# Substitutions in a minibinder against plasmid stabilization protein

The target is a bacterial plasmid stabilization protein.

Target sequence: MKIDFKKSFSRDLKEINDKDIMQKVKAVINSIENTPNLMEIKNVKQLTSSGKYYRIRIGDYRMGIKLENEIVVFVRFLHRKEIYRYFPF

Starting binder sequence: MSEDDLKTIYSVIASATRQALETLERLKSEELSGEEEKRAIEDIVSYLENGAFLVKLFLSDDNQ

Predicted structure:
């Protein structure tokens, strides 16, 4: 699938000091770009009935993504205790 | 560096440059206040810096 990035996503990643988490983030991004169907990604969950907002579990972190015009937009990358305060709304 | 990493690097560059250019086009075509203008310039810088960060993340794999 085609991918795009919000500046908030990179800002969130800069706060992470865990190399294993970063490698998993890279692997997930590669997998999304190479899949025809977002629901084939491991640990993906749809957050809204509209089918636009999803999260992917990566350890104690959550990757917030938006599906817009057949493009996957990487929006947030936050700890599981914090992500639903800022994402999707 | 894998072919997947290179494909993602191209996508990151395309995303960052497109967003920066769109913001620059707004600066040129719209009447913005001084504060709005400063914020738009800061957004361009952020798009480019964040793009560079993501590219470097994918570049470091093959040399580790």

All structures and binding outcomes here are computed predictions, not measurements.

## Leu54Trp

Against the starting design, the first parent, Leu54Trp is predicted to lose heavily on binding. Leu54, in the binder's second helix, rests against target Phe5, whereas the mutant cannot be placed reliably on the target. The much larger indole ring may not fit this hydrophobic site.

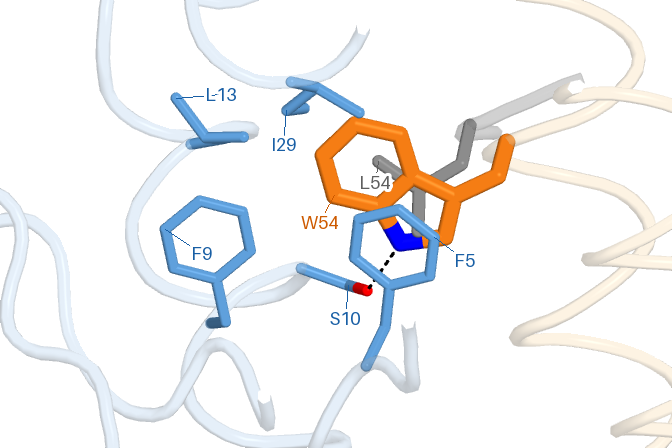
Leu54Trp with target Phe5, Phe9 and Leu13, showing the old side chain in gray, the new in orange and target residues in blue. The close-ups each come from a single predicted structure, whose polar contacts are dashed; a bond that most other predictions lack is treated as absent in the text.

## Phe58Leu+Asp61Ala

Predicted affinity falls sharply with Phe58Leu+Asp61Ala. In the parent, second-helix Phe58 lies against target Lys26 and Ile29, while loop residue Asp61 only grazes that lysine. The mutant has no dependable binding mode. Loss of the aromatic ring is a plausible cause, but neither substitution is tested alone.

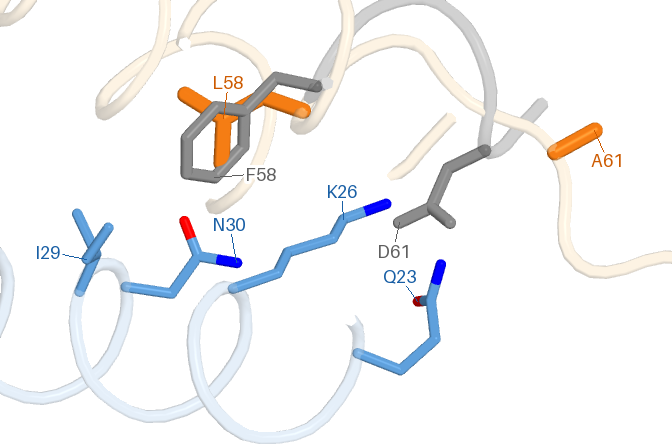
Phe58Leu+Asp61Ala with target Gln23, Lys26, Ile29 and Asn30.

## Arg18Lys+Phe58Tyr

The Arg18Lys+Phe58Tyr mutant is expected to lose affinity. Arg18, in the binder's first helix, forms a salt bridge with target Asp4; lysine keeps the charge but makes no lasting contact. Binder Tyr58 still meets target Lys26 and hydrogen-bonds to its backbone, but loses target Ile29. Either loss could be responsible.

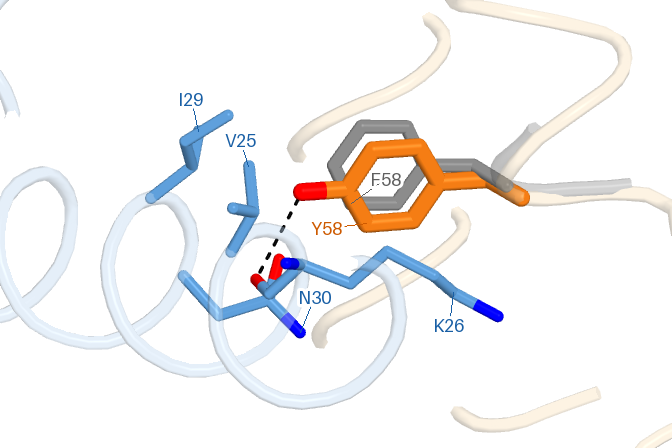
Phe58Tyr with target Val25, Lys26, Ile29 and Asn30.

## Val12Leu+Arg18Tyr

Introduced into the first helix, Val12Leu+Arg18Tyr is a predicted setback for binding. Leucine adds target Ile3 to valine's contact with target Phe5, but uncharged tyrosine forfeits the salt bridge to target Asp4. Binder Gln19 also shifts its hydrogen bond from the target's Phe5 backbone to Asp4. Both mutants lacking Arg18 fare worse, suggesting that it matters, although neither isolates it.

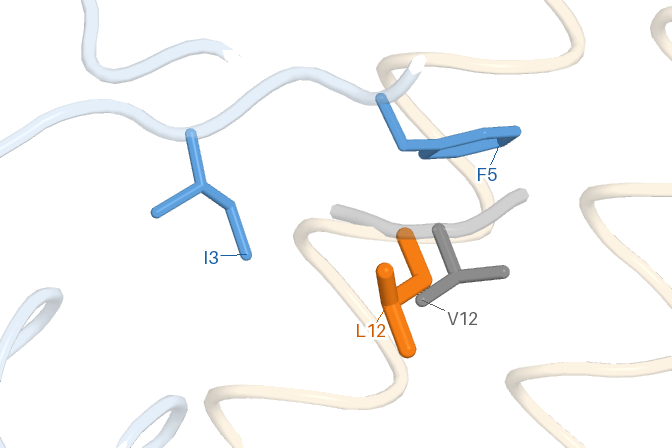
Val12Leu with target Ile3 and Phe5.

## Asp5Asn

Against the parent, Asp5Asn wins on predicted binding and is carried forward. First-helix Asp5 hydrogen-bonds to target Asn30, which the asparagine only brushes here, although later models restore the bond. The contacts do not explain the gain. Removing a negative charge in the vicinity of target Glu33 may help.

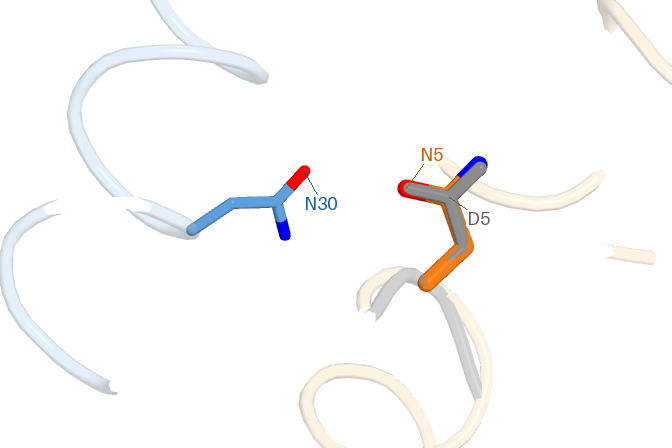
Asp5Asn with target Asn30.

## Val12Ala+Ser60Gln

Computed affinity improves with Val12Ala+Ser60Gln, which becomes the parent. Alanine gives up most of valine's packing against target Phe5. In the binder's loop, Ser60 hardly reaches target Lys26, whereas Gln60 hydrogen-bonds to it through its own backbone. The salt bridge to that lysine passes from binder Asp61 to Asp62, and Asp61 releases target Gln23. Neither substitution can be credited alone.

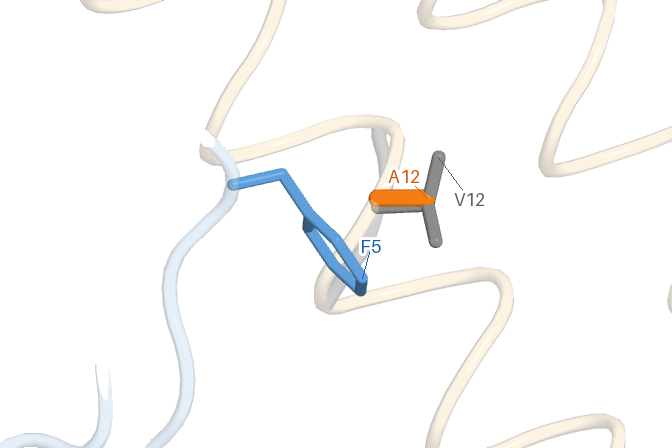
Val12Ala with target Phe5.

## Asn5Ser+Leu57Asp

The Asn5Ser+Leu57Asp mutant is predicted to lose much of its affinity. In the parent, Asn5 hydrogen-bonds to target Asn30, and second-helix Leu57 packs against target Met22 and Lys26. No convincing complex emerges for the mutant. A carboxylate probably suits the leucine's nonpolar contacts poorly, though the serine may contribute.

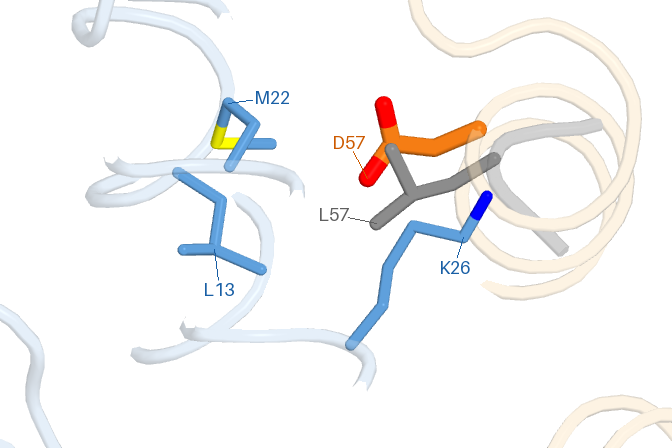
Leu57Asp, superimposed on the parent's pose, with target Leu13, Met22 and Lys26.

## Asp4Arg

In the binder's first helix, Asp4Arg is neutral for predicted binding and is not kept. Aspartate touches target Asn30 and hydrogen-bonds to target Asn34; arginine lies against both and bonds to Asn30 through its own backbone. Tolerance of this reversal suggests that charge matters little beside these neutral amides.

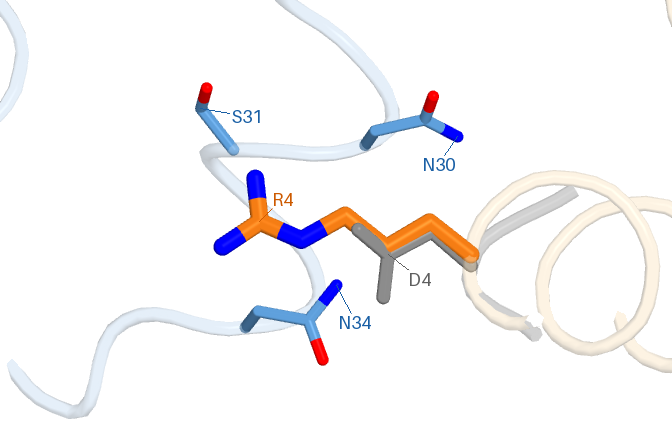
Asp4Arg with target Asn30, Ser31 and Asn34.

## Lys7Tyr

Compared with the parent, Lys7Tyr is predicted to bind less well. The binder's first-helix Lys7 rests on target Glu33 and hydrogen-bonds to target Asn34. Tyrosine preserves only the packing, so the cost may lie in the missing bond or the loss of positive charge beside the glutamate.

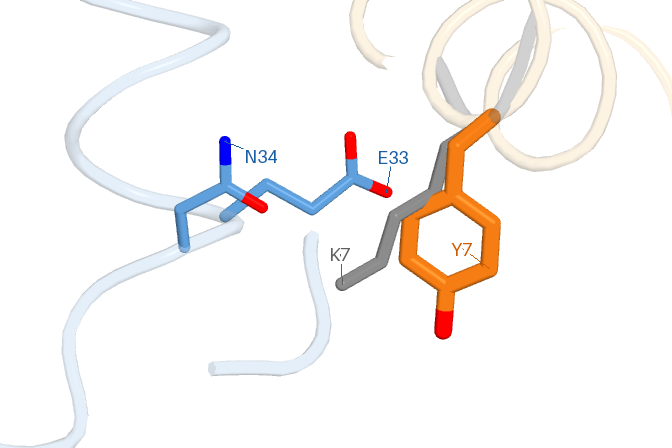
Lys7Tyr with target Glu33 and Asn34.

## Asn50His

Modelled affinity is about unchanged with Asn50His, and the parent stays. Second-helix Asn50 contacts target Ser10 and hydrogen-bonds to target Lys14. Histidine spreads across target Lys7, Ser10 and Arg11 and bonds to Ser10 instead, while binder Gln60 loses its bond to target Lys26. These changes may cancel out.

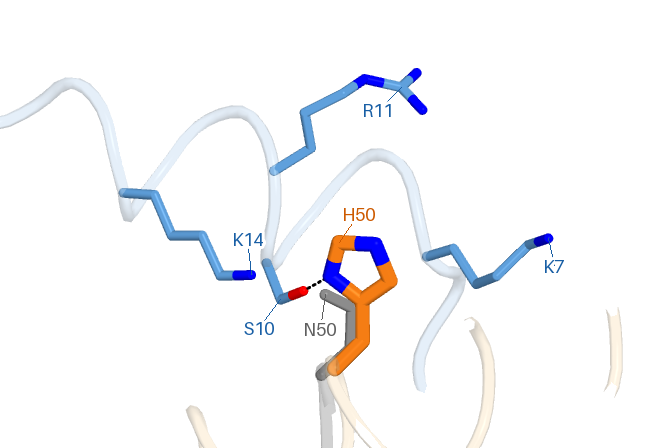
Asn50His with target Lys7, Ser10, Arg11 and Lys14.

## Lys7Arg

The Lys7Arg mutant is expected to keep the parent's affinity and is not adopted. Arginine reproduces lysine's packing against target Glu33 and its hydrogen bond to target Asn34, although binder Gln60 lets go of target Lys26. Together with the tyrosine result, this suggests a preference for a long, positively charged hydrogen-bond donor.

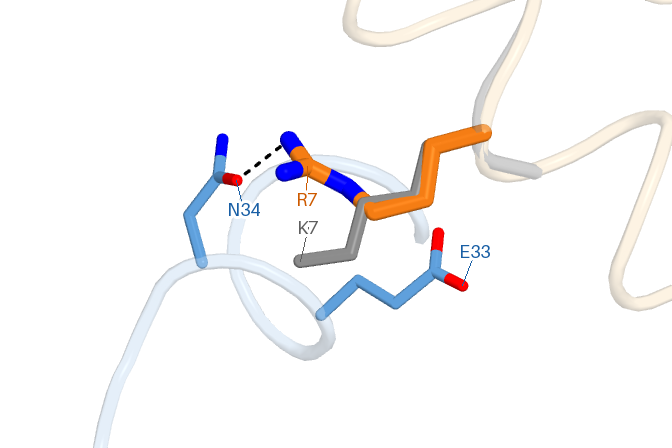
Lys7Arg with target Glu33 and Asn34.

## Thr8Lys+Leu57Gln

Introduced together, Thr8Lys+Leu57Gln is a large setback for predicted binding. First-helix Thr8 hydrogen-bonds to target Asn30 and Glu33; lysine adds packing but drops the side-chain bond to Glu33. Binder Gln57 keeps its backbone bond to target Lys26 but lacks leucine's packing against target Met22 and Lys26, and the binder's loop loses its bonds to that lysine. Position 57 again appears to need hydrophobicity, though the pairing prevents firm attribution.

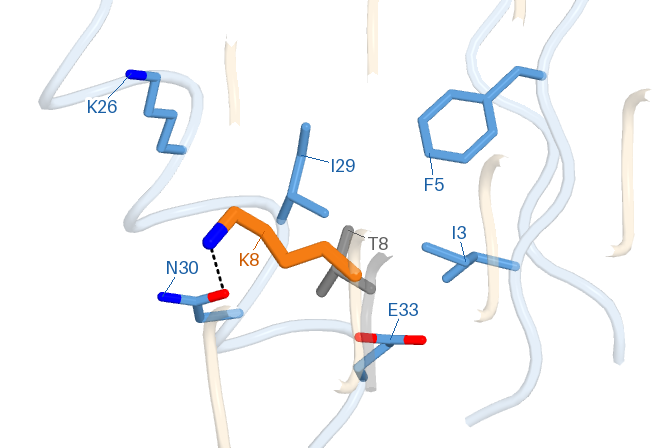
Thr8Lys with target Lys26, Ile29, Asn30 and Glu33.

## Asn50Asp+Phe58His

Against the parent, Asn50Asp+Phe58His is expected to lose by a wide margin. The parent's Asn50 bonds to target Lys14 and its Phe58 covers target Lys26 and Ile29, but the mutant's placement is too uncertain to assign contacts. The smaller, more polar histidine may replace the phenyl ring poorly, although the aspartate could also be at fault.

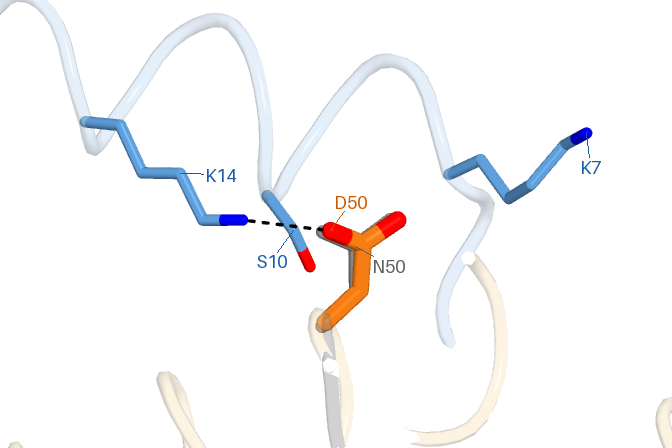
Asn50Asp with target Lys7, Ser10 and Lys14.

## Tyr47Leu

Predicted affinity is retained with Tyr47Leu, which is not carried forward. At this second-helix position, tyrosine and leucine both lie against target Lys7. A nonpolar surface for the lysine's hydrocarbon chain seems sufficient, with no evident need for a ring or hydroxyl.

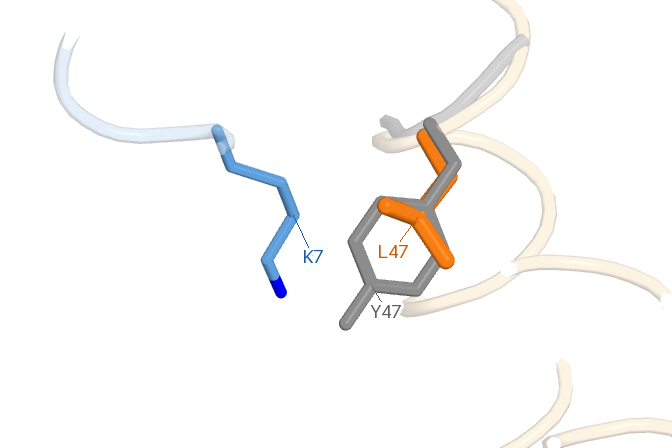
Tyr47Leu with target Lys7.

## Ser11Met

The Ser11Met mutant is predicted to bind more weakly. First-helix Ser11 touches target Ile3 and hydrogen-bonds to target Glu33. Methionine keeps only the Ile3 contact, and binder Thr8 also loses its backbone bond to the glutamate. A small hydroxyl probably serves this polar network better than a long hydrophobic chain.

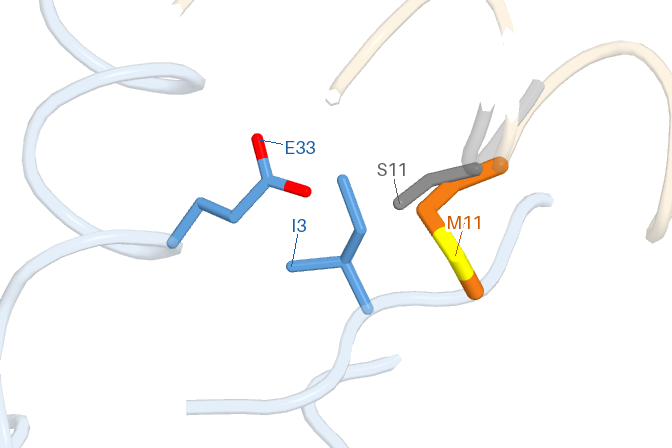
Ser11Met with target Ile3 and Glu33.

## Ala12Phe

Placed in this binder, Ala12Phe weakens computed binding. Alanine only skims target Phe5, whereas phenylalanine reaches target Ile3, Phe5, Ile29 and Phe74. However, binder Ser15 loses its bond to the target backbone, and binder Tyr47 and Leu57 lose packing against target Lys7 and Lys26, respectively. The ring may gain local contact by wedging other parts of the interface apart.

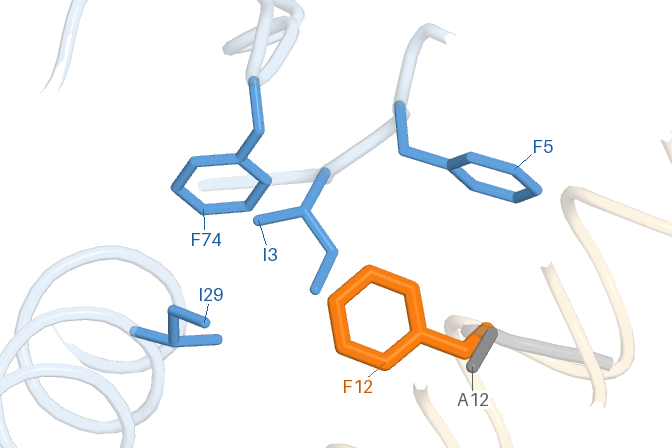
Ala12Phe with target Ile3, Phe5, Ile29 and Phe74.

## Asn50Ala

Asn50Ala beats the parent on predicted binding and replaces it. Alanine gives up the hydrogen bond to target Lys14, but touches target Lys7 and bonds through its backbone to target Ser10. Binder Ser46, Phe53 and Leu54 gain packing against target Lys7, Ser10 and Phe9, respectively. The smaller side chain may let the second helix settle closer.

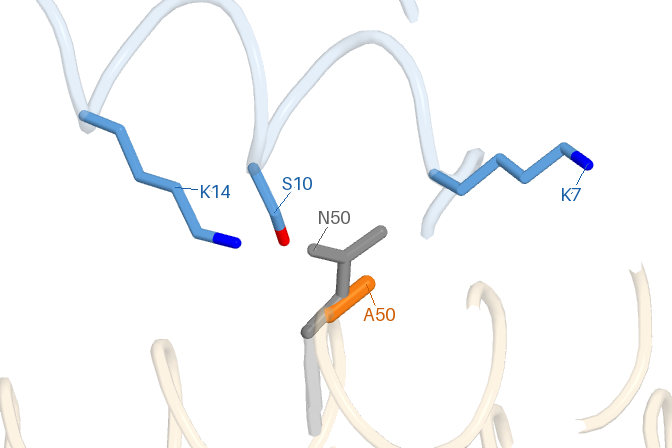
Asn50Ala with target Lys7, Ser10 and Lys14.

## Ser15Lys

Predicted affinity is greatly diminished with Ser15Lys. First-helix Ser15 hydrogen-bonds to target Asp4 and the backbone of target Phe5, whereas lysine makes only glancing contact with target Ile3 and Asp4. The binder also loses its Arg18 salt bridge, its Gln19 bond to target Phe5 and its Thr8 backbone bond to target Glu33. Lysine is probably too long for this site, despite the nearby negative charge.

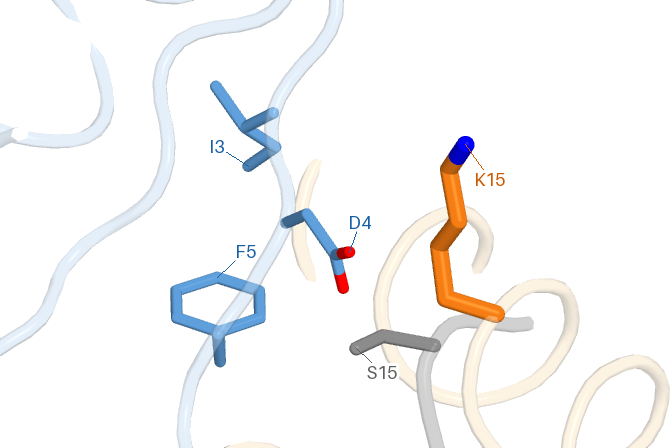
Ser15Lys with target Ile3, Asp4 and Phe5.

## Asp5Asn+Val12Ala+Asn50Ala+Ser60Gln

The best design overall carries these substitutions and is predicted to bind far better than the starting binder.

Final sequence: MSEDNLKTIYSAIASATRQALETLERLKSEELSGEEEKRAIEDIVSYLEAGAFLVKLFLQDDNQ

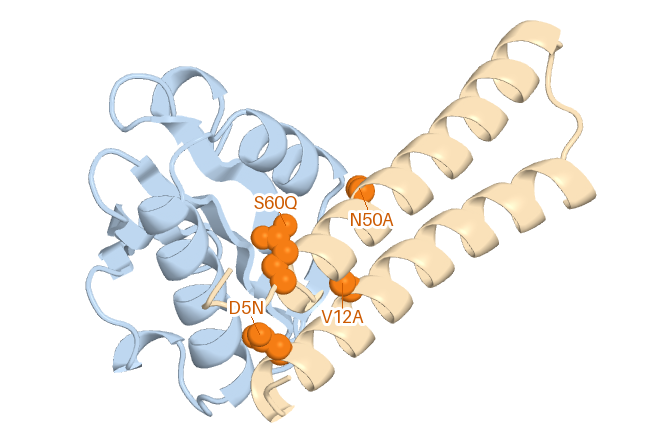
The final complex, with the target in pale blue, the binder in pale orange and the side chains from Asp5Asn+Val12Ala+Asn50Ala+Ser60Gln as orange spheres.

On the binder's first helix, the predictions favor a polar network. Small hydroxyl residues at positions 8, 11 and 15 bond to target Asn30, Glu33, Asp4 and the Phe5 backbone. Lysine or arginine suits binder position 7, and binder Arg18 pairs with target Asp4. Neutral asparagine is preferred to aspartate at binder position 5.

On the second helix, they favor hydrophobic Leu54, Leu57 and Phe58 against target Phe5, Phe9, Met22, Lys26 and Ile29, with a small alanine at binder position 50. Binder Ala12 and Gln60 are supported as a pair, while positions 4 and 47 tolerate the alternatives tried.

The predictions argue against bulky replacements at binder positions 11, 12, 15 and 54, even where bulk adds local contacts. Less certainly, because the evidence comes from double mutants, they also disfavor polar residues at position 57 and replacing binder Thr8, Arg18 or Phe58.